# An antibody Fv against ribosomal protein bL25

The target is large ribosomal subunit protein bL25 (rplY) from Marinomonas sp.: MSLSINAVARTQEGKGASRRLRNEGLVPAVIYGGETAPVSISFKDNELLKAVGTPGFLTGLVEVTVEGKTEQVLVKALQRHPSTGAVMHMDLQRAQADKAITTRVPLSFINAAQSEGVSKQGGRLTVESKLAEVRCLPANLPEVLTVDVIKGQLDQIFHLSDVILPEGVELVSLLKGEDHDQPIARIGKSKR

The starting binder is an antibody Fv, comprising VH and VL: VH: QVQLVQSGAEVKKPGASVKLSCKASGYTFTDYYINWVRQAPGKGLEWIARINPNSGKTYYNEKFKGRATLTADKSTSTAYMQLSSLRSEDTAVYFCARDTYWYDSSGYPEYFDYWGQGTTVTVSS VL: DIVMTQSPSSLSASVGDRVTITCKASQDISSYVAWYQQKPGKAPKALIYAASSLQSGVPDRFTGSGSGTDFTLTISSLQPEDFADYFCQQSYDTPYTFGGGTKVEIK

Modelled complex:
């Protein structure tokens, strides 16, 4: 799924300039990373609000158009007003086609109901991590990663190494060795 | 009051081996990795290796693989690093450091929150 | 190996000055950066972890920022005890690697 949003370049920065932009219905943001200098931009508040509410905007690749030129970016930080929840600032990282990126991808656990742990042994799947951090080229970024728990038994713990990985996708935690194979889900006794 | 206390200074000739110790206190020794890092005079820091004191599993910087050996003694809460085939370039202060990685802390970037005082190893002919 | 390029290599500053030190990673390392302070003859002391989180017991004049490849340590108002060497470190992938260091000297 590809998401897009338009932005306007800006030259004024700092707290005073950011407050003035927000008073005018604009949300300041910065595009950084790669080999080029950071670029200050702004979004229309109403367009950004709609985009942030769209699935995949905060976790996937986004196309941002600035003055007719598009860049693929990832949302790396988002600041909200503590009382209203309004987006006050965004940090965006450039995704260059030939450079690996690091981001969090949703996990999908399948076949729990069909497992012996759930169907025959009175267990219930408890998900402990809903996201996994991956490294890949932008073109290889999956929308979701699958964990097949069909062989799950009562009291079994599933780990990052149980995630089904598409070609070109690595789990960041596992780059540091097998003892970083963190738990992500378990089949435990149902309390009811 | 986490504390890592290292063994004393060593003077060695080229080709010798050295075994350094790092005694931990103030926490559960087997719950945290121990890393070894060195600093040559006037130089930056260089990571050597880490050990899981619970399992004994080790991970080495490829530069030191074959020369560095890490061990841990659970009964004394002590980590050891042996470095063999010493050269003058191995002259440095060697630190042990506790790694904040906890097996259940998904996605949390680790760092070295407590360091030993360092052990000076001098290799001279 | 991930290279951490730290700048400047040294700087001179006065008490009360704002000091900024940068580190650039050779690849995207997310927020897997820590900053350490080291005084002569002493072990490093952790200041910042996860790029921006302040270690317990460290004064809040120290701030860290950045994600991806570009990282910054800022001391908002330099104190006499802050004259030391500073290092960034990545923990994204082994071997863990450090920046070359920044010596902060009294002017």
């Amino acid at each position: 799924m590809s998401l897009s949003i338009n932005a306007v370049a800006r030259t004024q920065e700092g707290k005073g300039a950011s407050r003035r932009l927000r008073n005018e219905g604009l949300v300041p943001a910065v595009i950084y990373g790669g080999e080029t200098a950071p670029v200050s931009i702004s979004f229309k508040d109403n367009e950004l609000l709609k985009a942030v509410g769209t699935p995949g905007f905060l976790t996937g690749l986004v196309e941002v158009t600035v003055e007719g030129k598009t860049e693929q970016v990832l949302v790396k930080a988002l600041q909200r007003h503590p009382s209203t929840g309004a987006v006050m600032h965004m940090d965006l990282q450039r995704a260059q086609a030939d450079k690996a990126i690091t981001t969090r991808v949703p996990l999908s656990f399948i076949n729990a109901a069909q497992s012996e742990g759930v169907s025959k042994q009175g267990g219930r799947l408890t998900v402990e991590s809903k996201l996994a951090e991956v490294r890949c080229l932008p073109a290889n970024l999956p929308e979701v990663l699958t964990v097949d728990v069909i062989k799950g038994q009562l009291d079994q713990i599933f780990h990052l190494s149980d995630v089904i990985l598409p070609e070109g996708v690595e789990l960041v935690s596992l780059l540091k060795g097998e003892d970083h194979d963190q738990p992500i889900a378990r089949i435990g006794k149902s309390k009811r | 009051q986490v504390q890592l206390v290292q063994s004393g200074a060593e003077v060695k000739k080229p080709g010798a081996s050295v075994k350094l110790s790092c005694k931990a206190s103030g926490y559960t020794f087997t719950d945290y990795y121990i890393n070894w890092v060195r600093q040559a005079p006037g130089k930056g820091l260089e990571w050597i290796a880490r050990i899981n004191p619970n399992s004994g599993k080790t991970y080495y910087n490829e530069k030191f693989k074959g020369r560095a050996t890490l061990t841990a003694d659970k009964s004394t809460s002590t980590a050891y690093m042996q470095l063999s085939s010493l050269r003058s370039e191995d002259t440095a202060v060697y630190f042990c450091a506790r790694d904040t990685y906890w097996y259940d802390s998904s996605g949390y970037p680790e760092y070295f929150d407590y360091w030993g005082q360092g052990t000076t190893v001098t290799v001279s002919s | 190996d991930i290279v951490m390029t730290q700048s400047p290599s040294s700087l001179s500053a006065s008490v009360g000055d704002r000091v900024t030190i940068t580190c650039k990673a050779s690849q995207d390392i997310s927020s897997y950066v820590a900053w350490y302070q080291q005084k002569p003859g002493k072990a490093p002391k952790a200041l910042i972890y996860a790029a921006s989180s302040l270690q317990s017991g460290v004064p809040d004049r120290f701030t860290g920022s950045g994600s991806g490849t570009d990282f910054t340590l800022t001391i908002s108002s330099l104190q006499p005890e802050d004259f030391a060497d500073y290092f960034c470190q990545q923990s994204y992938d082994t071997p863990y690697t450090f920046g070359g260091g920044t010596k902060v000297e009294i002017k």

The site combines strand residues, including Thr102, Glu133 and Arg135, with helical Val172, Leu175 and Lys176 and a loop from Gly177 to Pro183. VL mainly covers the strands and helix, and VH the loop. Binder residues are marked VH or VL and numbered sequentially along each chain; unmarked residues belong to the target. All structures and binding outcomes are computed, not measured.

## 1. VH 33 and VL 28

Changing VH tyrosine 33 to lysine and VL aspartate 28 to threonine is predicted to leave a far weaker binder. Originally, VH Tyr33 hydrogen-bonds to Asp179 and rests against it and His180. VL Asp28 lies against Ile101 and Thr102, hydrogen-bonding to Gln93 and the Thr102 backbone. The variant cannot be placed reliably, so its contacts are unknown and either edit could be responsible. The starting Fv remains the working design.

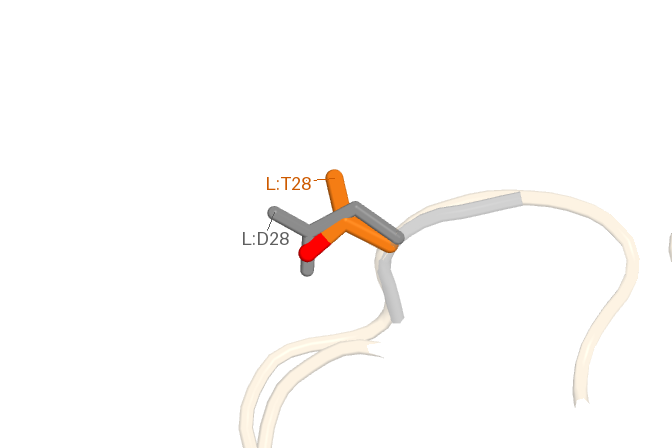
VL aspartate 28 to threonine, old binder overlaid on the new pose, with old side chain gray, new orange and no target residue (blue elsewhere) within range. In every panel, a dashed line is a polar contact in that particular model; the description keeps to bonds found in a majority of the models.

## 2. VH 31, 102 and 109

With VH aspartate 31 to lysine, tryptophan 102 to tyrosine and proline 109 to aspartate, the modelled interface binds about as well. None of the original residues holds a steady contact, and among their replacements only VH Tyr102 grazes the target, at Gln182. VH Tyr103 gains contacts with His180 and Gln182, perhaps offset by losses elsewhere. The edits are dropped.

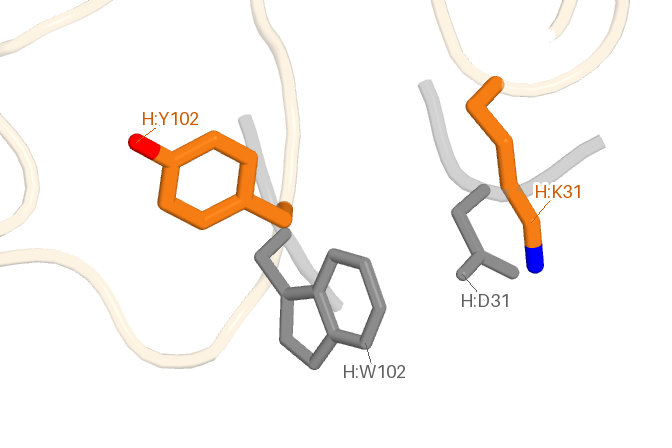
VH tryptophan 102 to tyrosine and aspartate 31 to lysine, with no target residue within range.

## 3. VH 31 and 102

For predicted binding, VH aspartate 31 to lysine with tryptophan 102 to threonine is beneficial. Neither position steadily touches the target before or after, so contacts do not explain the gain. Both edits enter the working design.

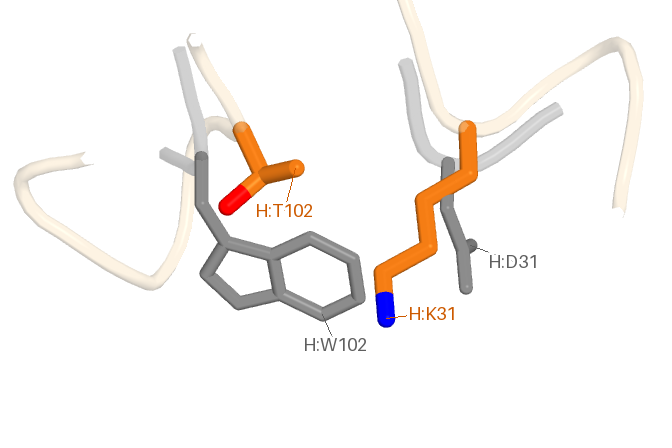
VH aspartate 31 to lysine and tryptophan 102 to threonine, with no target residue nearby.

## 4. VH 52 and 54

After VH asparagine 52 to tyrosine and asparagine 54 to glycine, computed binding is reduced. VH Asn52 hydrogen-bonds to Asp179 in the working design, whereas tyrosine only brushes it. A compact amide may suit this carboxylate better, although glycine at noncontacting VH 54 could also loosen the binder's loop. Neither edit is kept.

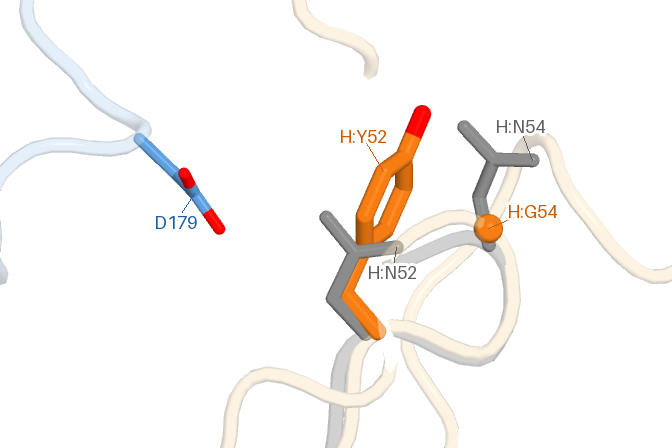
VH asparagine 52 to tyrosine and asparagine 54 to glycine, with target Asp179.

## 5. VH 101, VL 92 and VL 93

Changing VH tyrosine 101 to tryptophan, VL tyrosine 92 to tryptophan and VL aspartate 93 to glutamate is expected to weaken binding greatly. Beforehand, VL Tyr92 hydrogen-bonds to Thr102 and nestles among Thr102, Arg135, Val172 and Leu175. VL Asp93 pairs with Arg135, and VH Tyr101 engages His180 and the Asp179 backbone. Tryptophan is bulkier and lacks the hydroxyl, so it may fit poorly at VL 92, but no dependable pose shows this. The working design stands.

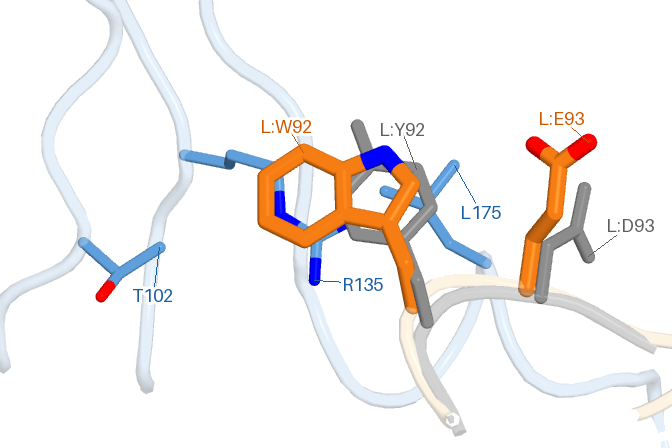
VL tyrosine 92 to tryptophan and aspartate 93 to glutamate, old binder overlaid on the new pose, with target Thr102, Arg135 and Leu175.

## 6. VH 31

For the VH lysine 31 to arginine variant, predicted binding is about the same. Neither cation makes steady contact. Elsewhere, VH Tyr33 shifts its packing from Asp179 to His180, VH Lys57 gains a salt bridge to Asp179, and VH Tyr103 releases Asp181. Lysine stays.

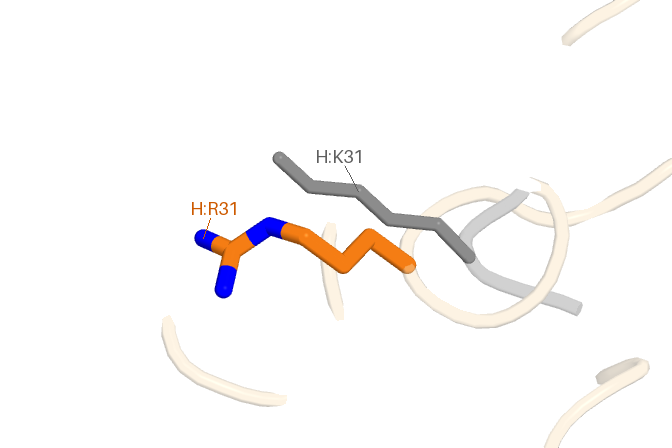
VH lysine 31 to arginine, with no target residue within range.

## 7. VH 101

As far as modelled binding goes, VH tyrosine 101 to tryptophan is neutral. Either ring lies against His180. The hydrogen bond to the Asp179 backbone passes to VH Tyr33, while VL Asp28 loses contacts. The edit is dropped, but its neutrality suggests that the VL edits contribute to the loss in step 5.

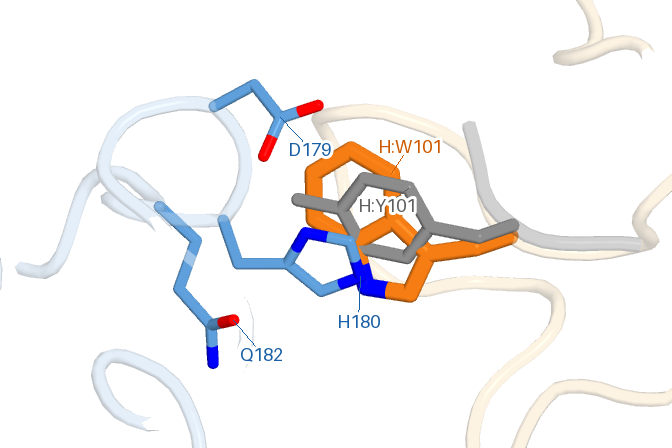
VH tyrosine 101 to tryptophan, with target Asp179, His180 and Gln182.

## 8. VH 105 and VL 93

After VH serine 105 to proline and VL aspartate 93 to glutamate, predicted binding improves. The proline skims Pro183 as well as Gln182. The glutamate preserves the Arg135 salt bridge and Leu175 packing, while neighboring VL Thr94 gains a backbone-to-backbone hydrogen bond with Leu175 and contact with Lys176. The longer acid may let its loop settle against the helix while still reaching Arg135. Both edits are carried forward.

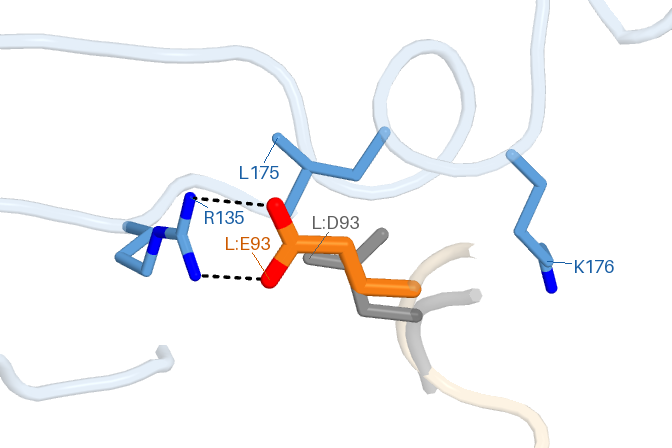
VL aspartate 93 to glutamate, with target Arg135, Leu175 and Lys176.

## 9. VH 57 and 105

Changing VH lysine 57 to arginine and proline 105 to serine is predicted to leave a comparable binder. Either cation forms the salt bridge with Glu178. The serine makes no steady contact, and VH Tyr103 stops resting against Gln182, apparently at little cost. Neither edit is retained.

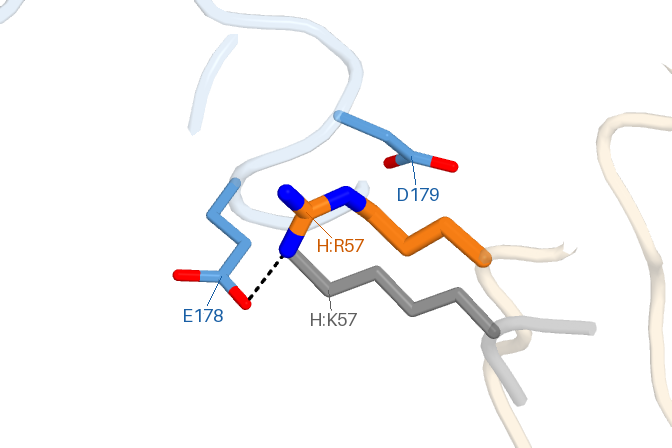
VH lysine 57 to arginine, with target Glu178 and Asp179.

## 10. VH 99, VH 105 and VL 93

With VH aspartate 99 to glutamate, VH proline 105 to serine and VL glutamate 93 to aspartate, the modelled interface binds far worse. The shorter VL acid loses the Arg135 salt bridge. VH Glu99 newly hydrogen-bonds to His180, while VH Tyr33 trades the Asp179 side chain for its backbone. Since VL Asp93 reaches Arg135 in earlier designs, length alone seems insufficient to explain the loss; rearrangement around VH Glu99 may contribute. The edits are discarded.

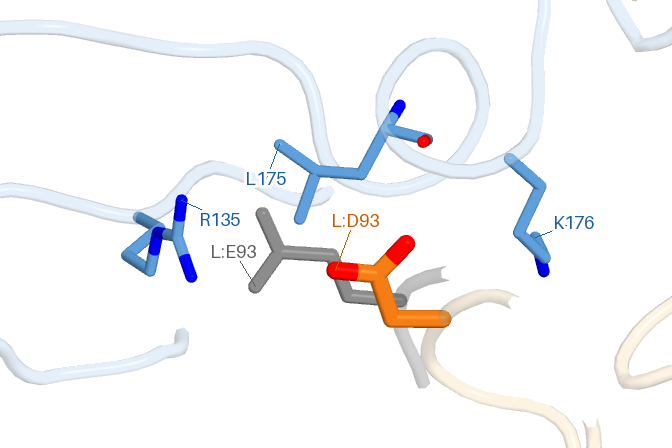
VL glutamate 93 to aspartate, with target Arg135, Leu175 and Lys176.

## 11. VH 31 and 105

For computed binding, VH lysine 31 to arginine with proline 105 to serine is neutral. VH 31 still lacks steady contact, and serine, like proline, grazes Gln182. Together with steps 6 and 9, this suggests that proline is dispensable and VL Glu93 the likelier contributor in step 8. The working design is unchanged.

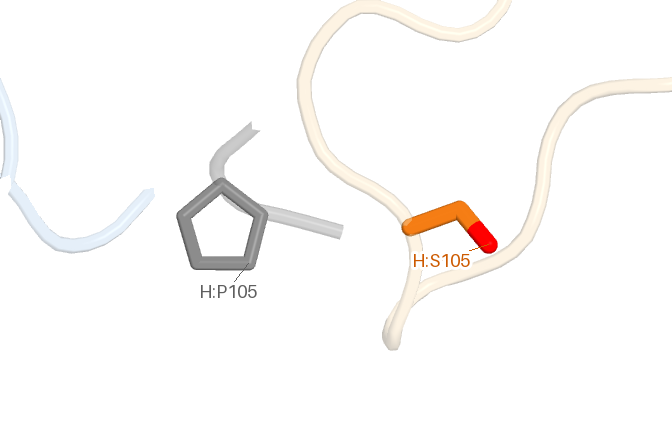
VH proline 105 to serine, old binder overlaid on the new pose, with no target residue nearby.

## 12. VH 101, 104 and 111

After VH tyrosine 101 to tryptophan, aspartate 104 to glutamate and tyrosine 111 to tryptophan, predicted binding improves slightly. Where tyrosine meets only His180, VH Trp101 spreads across Asp179, His180 and Gln182 and hydrogen-bonds to His180. VH 104 goes from a glancing contact to a backbone hydrogen bond with Gln182, while VH 111 remains without steady contact. Broader coverage of the loop may help, though VH Trp101 alone is neutral in step 7. All three edits are kept.

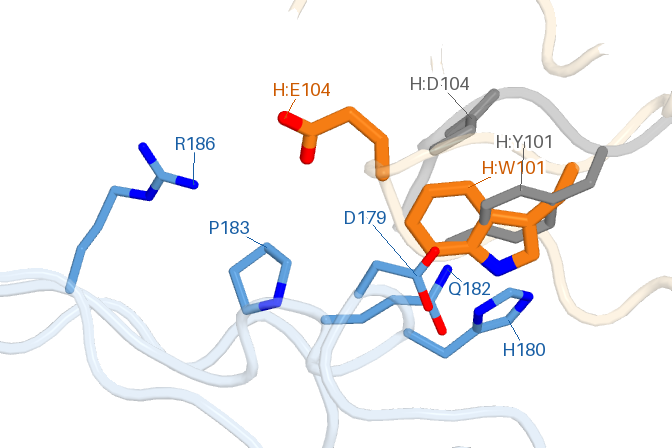
VH tyrosine 101 to tryptophan and aspartate 104 to glutamate, with target Asp179, His180, Gln182 and Pro183.

## 13. VH 111, VL 30 and VL 31

Changing VH tryptophan 111 to tyrosine, VL serine 30 to threonine and VL serine 31 to asparagine is expected to leave binding about equal. VL Thr30 keeps serine's contact with Thr102 but loses its hydrogen bond to Glu133, which may therefore be expendable. The other edited positions have no steady contact either way. The edits are dropped.

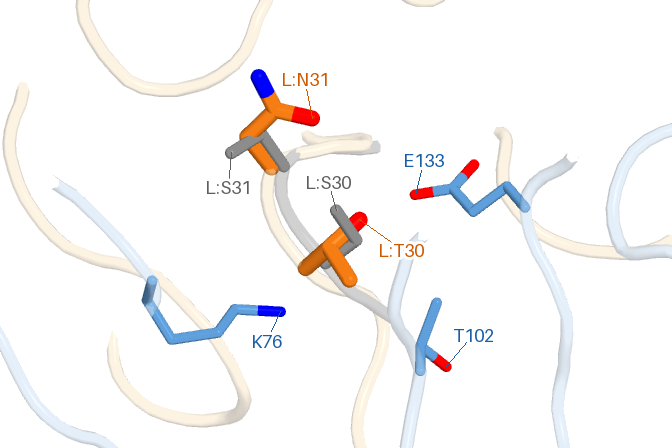
VL serine 30 to threonine and serine 31 to asparagine, with target Lys76, Thr102 and Glu133.

## 14. VH 104, VH 111 and VL 31

With VH glutamate 104 to asparagine, VH tryptophan 111 to tyrosine and VL serine 31 to asparagine, the modelled interface binds much as before. VH 104 loses its backbone hydrogen bond to Gln182, but VH Tyr103 settles against that residue, possibly compensating. The other edited positions remain disengaged, and the working design stands.

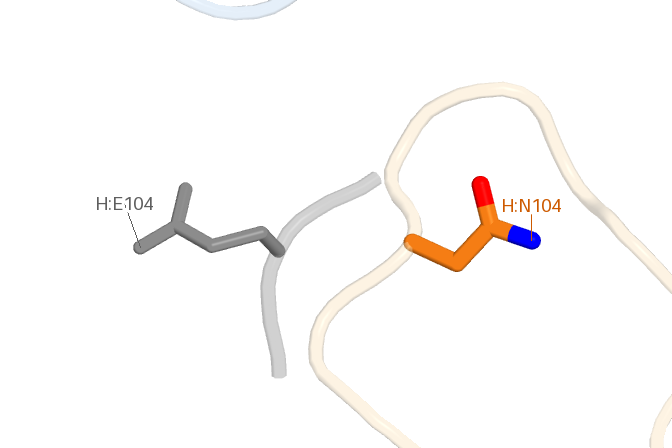
VH glutamate 104 to asparagine, old binder overlaid on the new pose, with no target residue nearby.

## What the predictions favor

The best design carries VH Lys31, Trp101, Thr102, Glu104, Pro105 and Trp111, together with VL Glu93: VH: QVQLVQSGAEVKKPGASVKLSCKASGYTFTKYYINWVRQAPGKGLEWIARINPNSGKTYYNEKFKGRATLTADKSTSTAYMQLSSLRSEDTAVYFCARDTWTYEPSGYPEWFDYWGQGTTVTVSS VL: DIVMTQSPSSLSASVGDRVTITCKASQDISSYVAWYQQKPGKAPKALIYAASSLQSGVPDRFTGSGSGTDFTLTISSLQPEDFADYFCQQSYETPYTFGGGTKVEIK

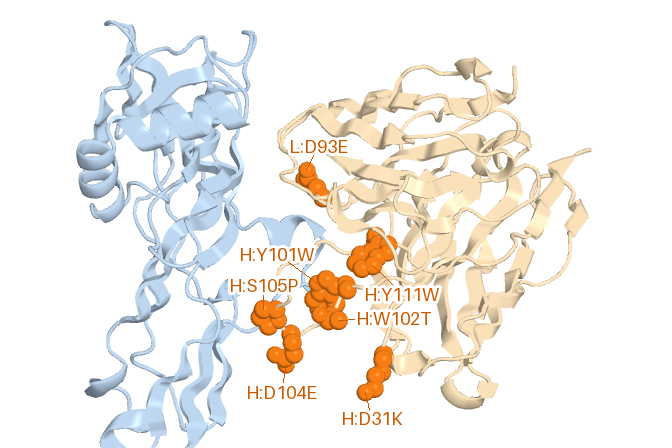
The final complex, target pale blue and binder pale orange, with side chains that differ from the start as orange spheres.

This design is predicted to bind far better than the start, with moderate confidence in its interface.

Along the strands and helix, the predictions favor tyrosine at VL 92 and an acid, probably glutamate, at VL 93 opposite Arg135. VL Asp28 engages Thr102. VL Tyr32 meets Glu133 and Val172, while VL Tyr96 and VH Glu110 hold Lys176, although no alternatives to these three are tested.

At the target loop, they favor aromatic rings that also offer hydrogen bonds: VH Tyr33 at Asp179, tryptophan or tyrosine at VH 101 against His180, and the unvaried VH Tyr103 at His159. Either lysine or arginine serves at VH 57.

They disfavor combinations containing VH Lys33 with VL Thr28, VH Tyr52 with VH Gly54, VL Trp92, or VH Glu99, though none of these edits is tested alone.